Engineer: Our target is a DUF6894 domain-containing protein from Devosia, possibly just one domain of it. The site is one face of a helix and the strands beside it, and the binder is a 74-residue minibinder.

Target sequence: MERYFFNHRDADGHLEMDIDGIILPSLNNALDEASFAARGAVALAEQQTEGCFEIEDAGRRLVARVPYAVRDEN

Starting binder: EEEEEEEEEEERLERILRFIIEYLQRYLAAFERARANADDDDDDALSEEELFEMFIASFRNFLRFIMSILSKRQ

In silico complex, binder last:
Amino acid sequence: MERYFFNHRDADGHLEMDIDGIILPSLNNALDEASFAARGAVALAEQQTEGCFEIEDAGRRLVARVPYAVRDEN
Amino acid sequence: EEEEEEEEEEERLERILRFIIEYLQRYLAAFERARANADDDDDDALSEEELFEMFIASFRNFLRFIMSILSKRQ
């Protein structure tokens, strides 16, 4: 069990820091949460959107990045 | 015109609700697994109490992210 923080960086480079974090069993669980959130961002987009979830461990070290992008393409 | 905007908003709400439901179903499956493992002793098993706290923290964070997306598009 370790606390993971799920920071969100949008297309403008704005970083929204996760202050509370989530205590999860492993990095795999953190990746699952970020991936699901990323799919939610894509599913809810009306137009092109992109961003990235930056997963940090309890020491505020970046341990994973989950990018997402939606293209409003033909 | 006003009716068309309501229909589009209603469709967006439906997508949001569907995605929230999928999120809840993920955790419901995890709860069922935790309950089954409580009888069989699995080293990887989370207690129902631990999983509930994980779910609450994760869901709160997920909702905050969804609301952030919605405010950017409204």

Analyst: All structures and binding outcomes here are computed predictions, with no experiment behind them. At the start, the binder's first helix lays F19 and Y23 against target F36, while its second sets F65 among target H8, A37, A41 and F53. I mark target residues as such; all others are the binder's.

Engineer: With that as the parent sequence, does R15A+R26E+S58T+K72Y cost us anything in binding?

Analyst: Yes, predicted binding drops, and the variant has no reliable placement. In the parent sequence, R26 and S58 both engage target E33, K72 pairs with target D10, and R15 hydrogen-bonds to the backbone of target A43. Removing both salt bridges and putting an acid near target E33 may explain the loss.

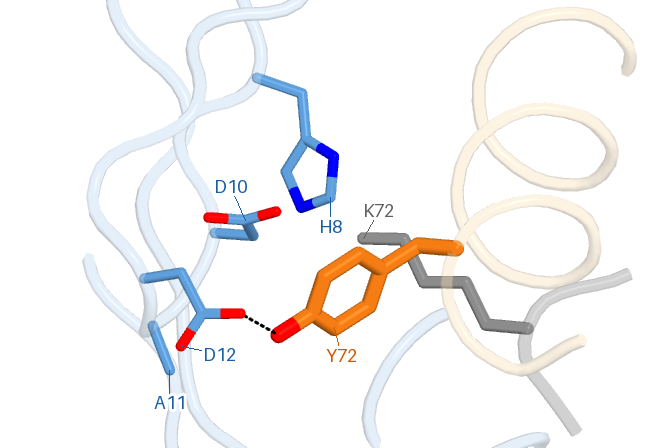
K72Y near target H8, D10, A11 and D12, with the old side chain gray, the new one orange and target residues blue. In every panel, a dashed line is a polar contact in that particular model; only those that persist from model to model count as bonds in the text.

Engineer: Would R15K+L46I+S58D+K72Q be a stronger or a weaker candidate?

Analyst: Weaker, by prediction, with no dependable arrangement on the target. S58D puts a negative charge where serine bonds to target E33, so repulsion is plausible. But K72Q also removes the charge facing target D10, and L46I reshapes a loop contact with target M1 and P25.

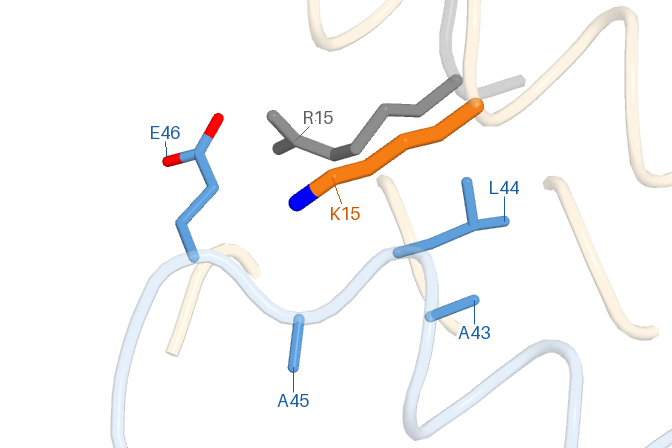
R15K beside target A43, L44, A45 and E46.

Engineer: Does F19L+Y23D+M54L render the binder less effective?

Analyst: No, it is predicted to be about equally effective, and the parent sequence stays. L19 keeps target F36 and G40, trading target R39 for A43 and L44. D23 still meets target F36, and L54 still covers target L24 and P25. Neither 19 nor 23 appears to require a ring.

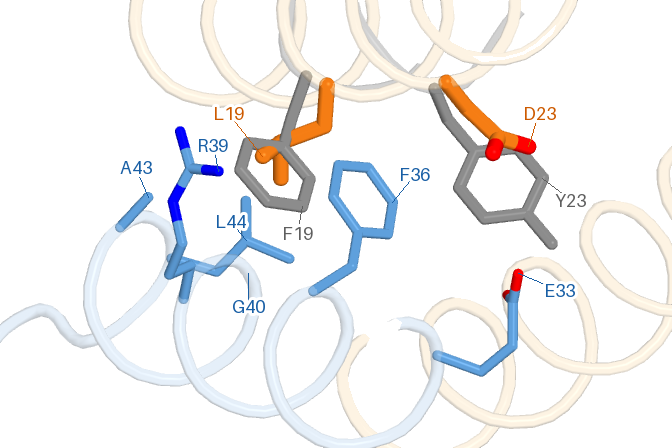
F19L and Y23D with target E33, F36, G40, A43 and L44.

Engineer: Is there a binding cost to Y23R+Y27E+R64A+F65L?

Analyst: Yes, modelled binding falls, and the new contacts are uncertain. Y27E replaces a hydrogen bond donor to target E33 with a like charge, R64A removes the salt bridge to target D18, and F65L shrinks a well-surrounded side chain. Any of these could contribute.

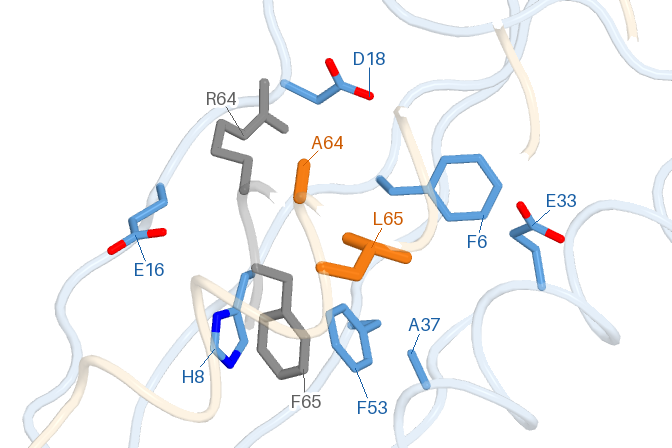
F65L and R64A among target H8, D18, A37 and F53.

Engineer: Is F19M+Y23W+K72T a stronger or a weaker candidate?

Analyst: Neither; it is predicted to be equivalent and is not kept. M19 and W23 preserve the packing around target F36. The salt bridges from 72 to target D10 and from R26 to target E33 both disappear, suggesting that neither is essential and that they alone don't explain the first variant.

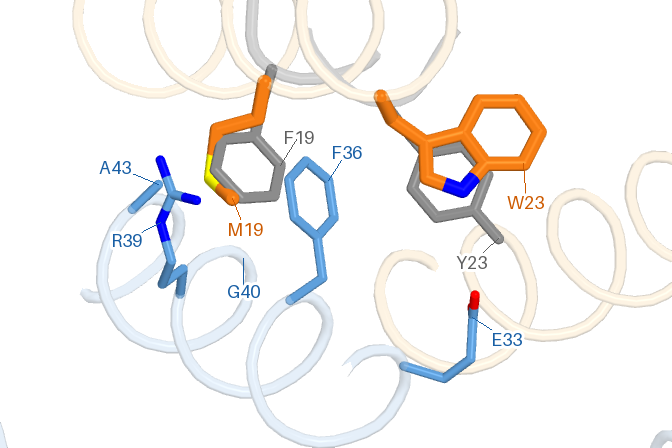
F19M and Y23W against target E33, F36, R39 and G40.

Engineer: Does R15K+I16V+N61S+S68R make the binder less effective?

Analyst: Yes, less effective in the prediction, with no clear docking position. I16 rests on target L44 and N61 on target I22, so shortening both might loosen the fit. R15's bond to the target backbone is also at stake, while S68 only grazes target E16. The effects can't be separated.

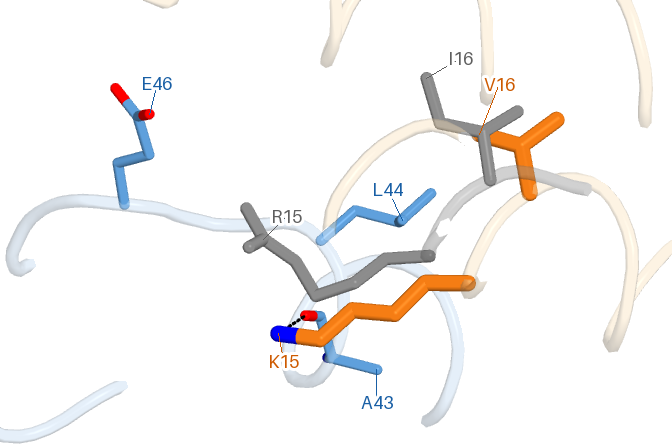
R15K and I16V near target A43, L44 and E46.

Engineer: Does R15H+F19M+E22V+S68A cost us binding?

Analyst: Yes, binding is expected to weaken, and the complex is unresolved. M19 is tolerated in an earlier variant, so suspicion falls on the others or the combination. Histidine may not reach the backbone of target A43 as arginine does, and valine at 22, near target F36, favors a helix less than glutamate.

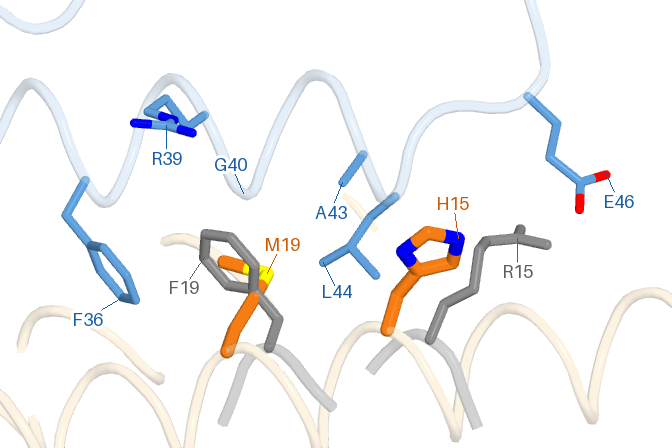
F19M and R15H along target F36, R39, G40, A43 and L44.

Engineer: Would Y23K+D39G+F59L+S68R be stronger or weaker?

Analyst: Stronger, the prediction says, and it becomes the parent sequence. K23 keeps contact with target F36 and forms a salt bridge to target E33, though R26 and Y27 lose their bonds to that acid. Where serine hardly reaches, R68 hydrogen-bonds to target H8 and pairs with target D10 and E16. Positions 39 and 59 make no lasting contact. Matching these acids plausibly helps, but S68R also appears in a weaker variant, so it guarantees nothing.

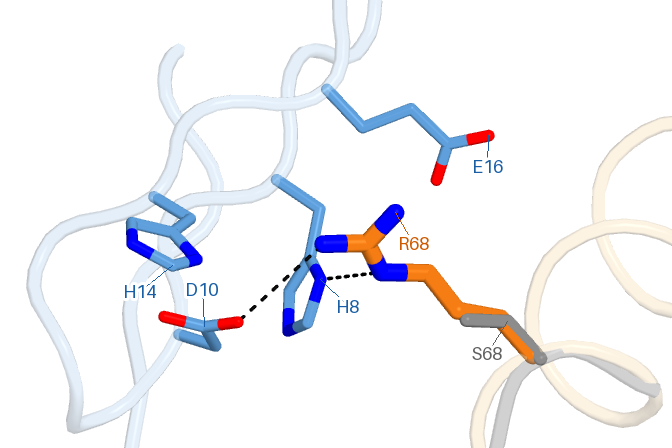
S68R with target H8, D10, H14 and E16.

Engineer: Does E22D+R64Y+R73Y leave the binder less effective?

Analyst: Yes, far less by prediction, with no trustworthy placement. In the current parent sequence, E22 pairs with target R39, R64 with target E16 and D18, and R73 with target E46. Tyrosines lack the positive charge and aspartate has less reach, so several salt bridges probably suffer together.

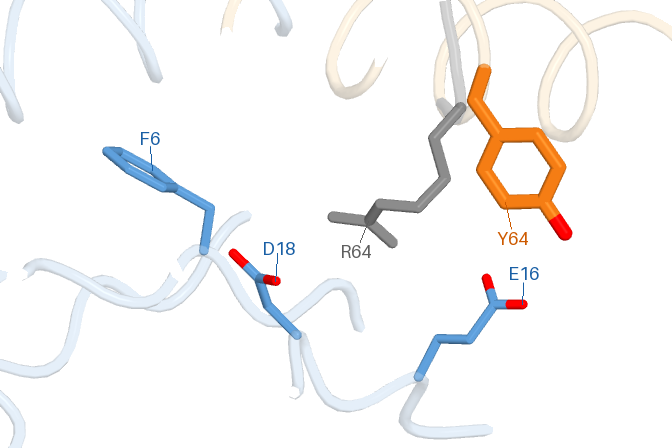
R64Y beside target F6, E16 and D18.

Engineer: Do we give up any binding with R15V+L51V+N61S+K72N?

Analyst: No, it gains predicted binding and is the new parent sequence. V15 exchanges arginine's bond to the backbone of target A43 for nonpolar contact with target L44. Y27 regains its bond to target E33, and I66 settles against target G40. These gains may outweigh S61's lighter touch on target I22, N72's loss of target D10 and some lost R64 contacts. Position 51 stays off the interface.

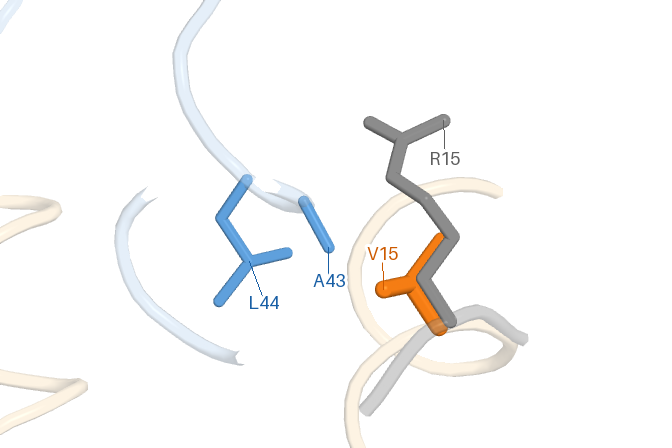
R15V next to target A43 and L44.

Engineer: Would R26H+A57L+I69S make a stronger or a weaker candidate?

Analyst: Weaker, as modelled. L57 lies on target I22 just as alanine does, position 26 has no stable partner either way, and S69 gives up only glancing contact with target H8 and Y68. The contacts don't explain this decline.

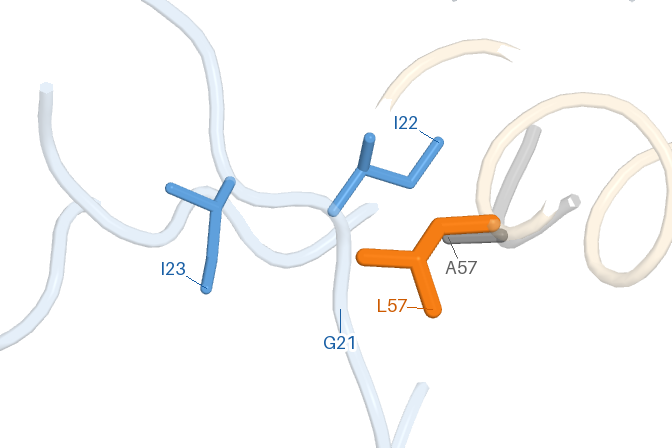
A57L near target G21, I22 and I23.

Engineer: Does E9A+L24T+E49R render the binder less effective?

Analyst: No, it is predicted to be more effective, so all three enter the parent sequence. None of these positions holds a target contact before or after, and L46 even loses target M1. An effect on the binder's own fold or charge is possible, but the interface offers no explanation.

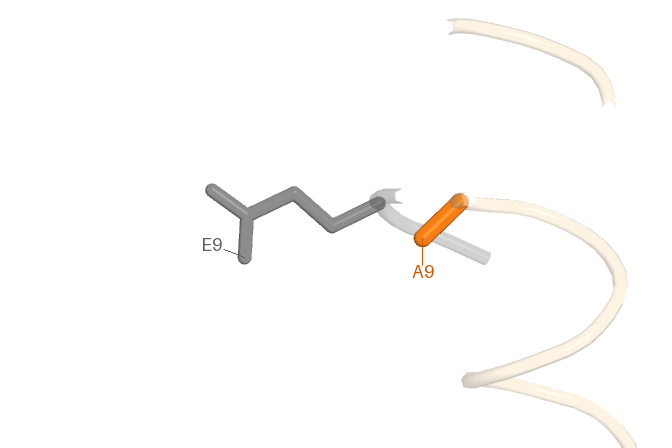
E9A, with no target residue close enough to be drawn.

Engineer: Does K23M+R26D+F65M+R73Y cost us anything?

Analyst: Yes, a great deal of predicted binding. M65 retains target A37 and F53 but loses target H8 and A41. M23 stays on target F36 without the salt bridge to target E33. Y73 trades its pairing with target E46 for a backbone bond to target A41 and packing around target L44. The new contacts apparently can't repay the lost ring and charges.

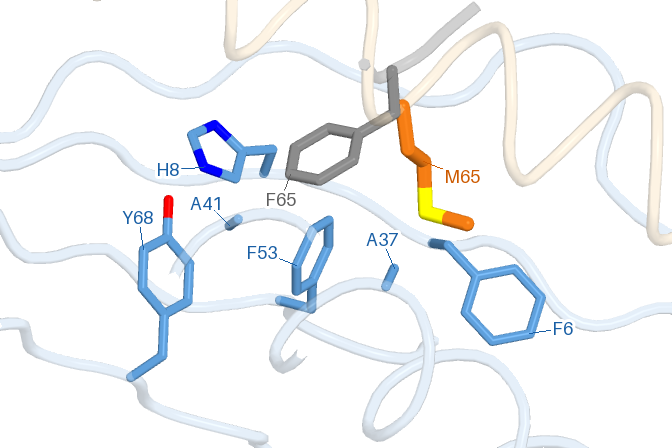
F65M among target H8, A37, A41 and F53.

Engineer: Is F62Y+R64M+F65I+I69F stronger or weaker?

Analyst: Much weaker in the prediction, which finds no convincing complex. F62Y adds a hydroxyl against nonpolar target F36 and A37, and F65I replaces a flat ring with a branched chain; both could disturb the central packing. R64M also removes a salt bridge, now with target D20, and I69F adds bulk nearby.

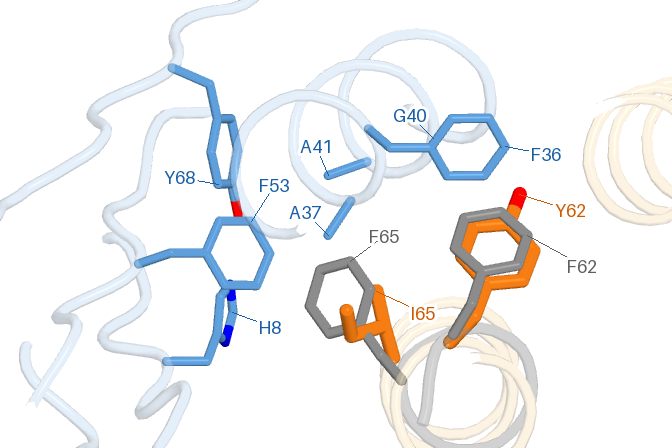
F65I and F62Y with target H8, F36, A37, A41 and F53.

Engineer: Is the binder less effective with I16V+I56T+I69L?

Analyst: No, computed binding is about equal, and the parent sequence stands. V16 still reaches target L44, L69 picks up target A41, and position 56 remains out of contact. A smaller nonpolar side chain seems adequate at 16 here.

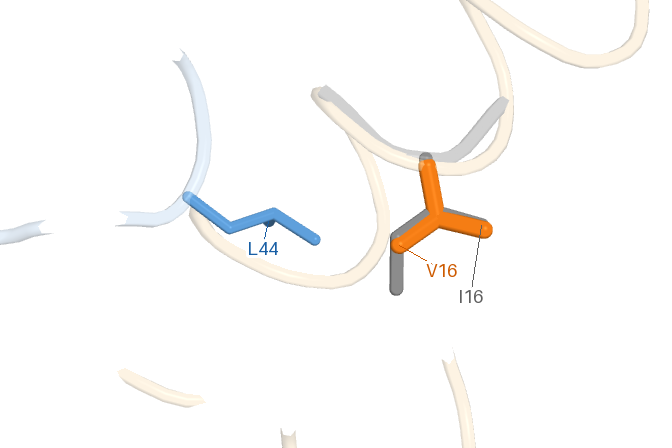
I16V against target L44.

Engineer: Does V15F+I16Y+E22Y+F65E carry a cost in binding?

Analyst: Yes, a large predicted one, and its position on the target is uncertain. F65E puts a charge into a mostly nonpolar pocket, which is likely expensive. Rings at 15 and 16 may crowd target L44, and E22Y gives up the salt bridge to target R39.

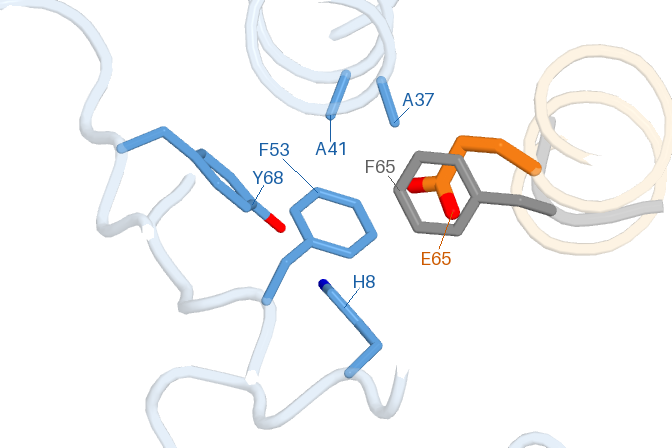
F65E among target H8, A37, A41, F53 and Y68.

Engineer: Would R12V+V15K+S47T be a stronger or a weaker candidate?

Analyst: Neither; it looks equivalent in the prediction and isn't carried forward. V12 loses arginine's salt bridge to target E46 and only brushes target L44. K15 keeps target L44 and adds a bond to the backbone of target A43, perhaps compensating, while T47 stays clear. So lysine at 15, present in two weaker variants, can be accommodated.

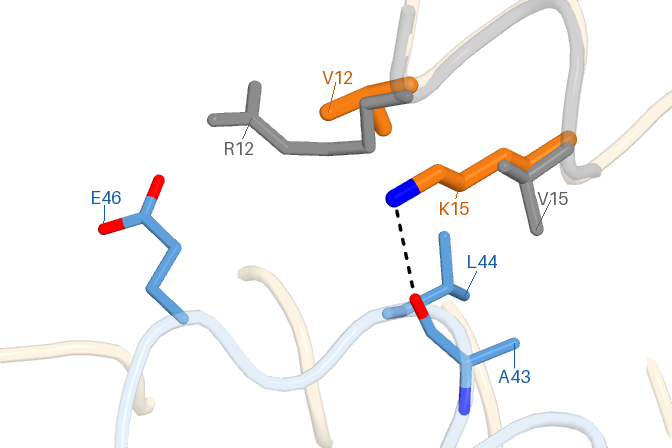
V15K and R12V near target A43, L44 and E46.

Engineer: Does F19Y+E22L+F65T make it less effective?

Analyst: Yes, far less as modelled, with no well-defined binding position. Threonine is probably too small and polar to fill F65's pocket. L22 cannot pair with target R39, and Y19 brings a hydroxyl to a ring lying close against target G40 and A43.

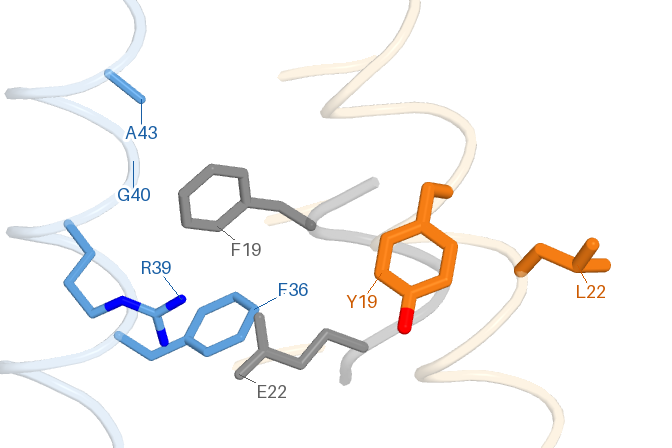
F19Y and E22L, laid onto the parent sequence's pose, with target F36, R39, G40 and A43.

Engineer: Does F19Q+K23F+Y27R+R73N cost us binding?

Analyst: Yes, predicted binding declines, and the binder shifts. Q19 touches target G40 and L44 but leaves target F36, R39 and A43. F23 keeps target F36 and loses target E33, which R27 and R26 now pair with. N73 swaps its salt bridge to target E46 for backbone bonds, and E22 loses target R39. The added polar contacts seemingly fail to make up for those losses.

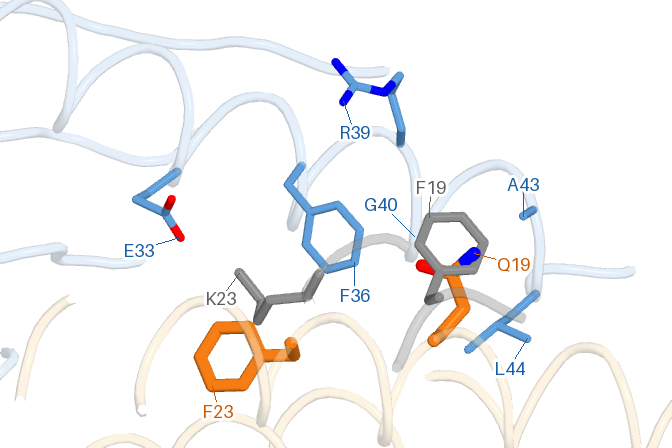
F19Q and K23F along target E33, F36, R39, G40 and L44.

Engineer: Which design comes out best overall?

Analyst: The one combining Y23K+D39G+F59L+S68R, R15V+L51V+N61S+K72N and E9A+L24T+E49R. It is predicted to bind far better than the start, with a confidently modelled interface.

Final binder: EEEEEEEEAEERLEVILRFIIEKTQRYLAAFERARANAGDDDDDALSEREVFEMFIASLRSFLRFIMRILSNRQ

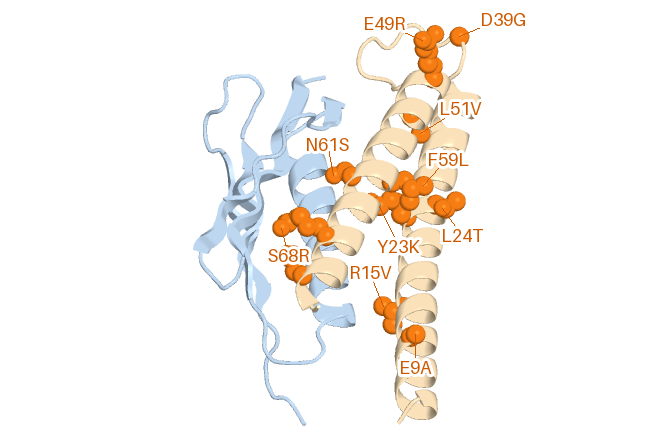
The whole final complex, with the target pale blue, the binder pale orange and side chains that differ from the start as orange spheres.

Engineer: What does this target want from a binder?

Analyst: The predictions favor a nonpolar center with matched charges around it, though substitutions always come in groups, so each position's role is inferred. The center has F65 among target H8, A37, A41 and F53, with F62 on target F36 and A37. Position 19 suits phenylalanine, leucine or methionine over target F36 and G40, and modest aliphatic side chains at 15 and 16 suit target L44.

Around that center, they favor K23, Y27 and S58 facing target E33, E22 paired with target R39, and arginines at 64, 68 and 73 near target D20, E16 and E46, respectively. Position 23 tolerates variety, and the salt bridges from 12 and 72 appear dispensable. They disfavor acids at 27 or 58, rings at 15 and 16, polar groups at 19, and removing the charges at 22, 64 or 73. Above all, they favor keeping phenylalanine at 65, since every variant that replaces it fares worse, most by a wide margin.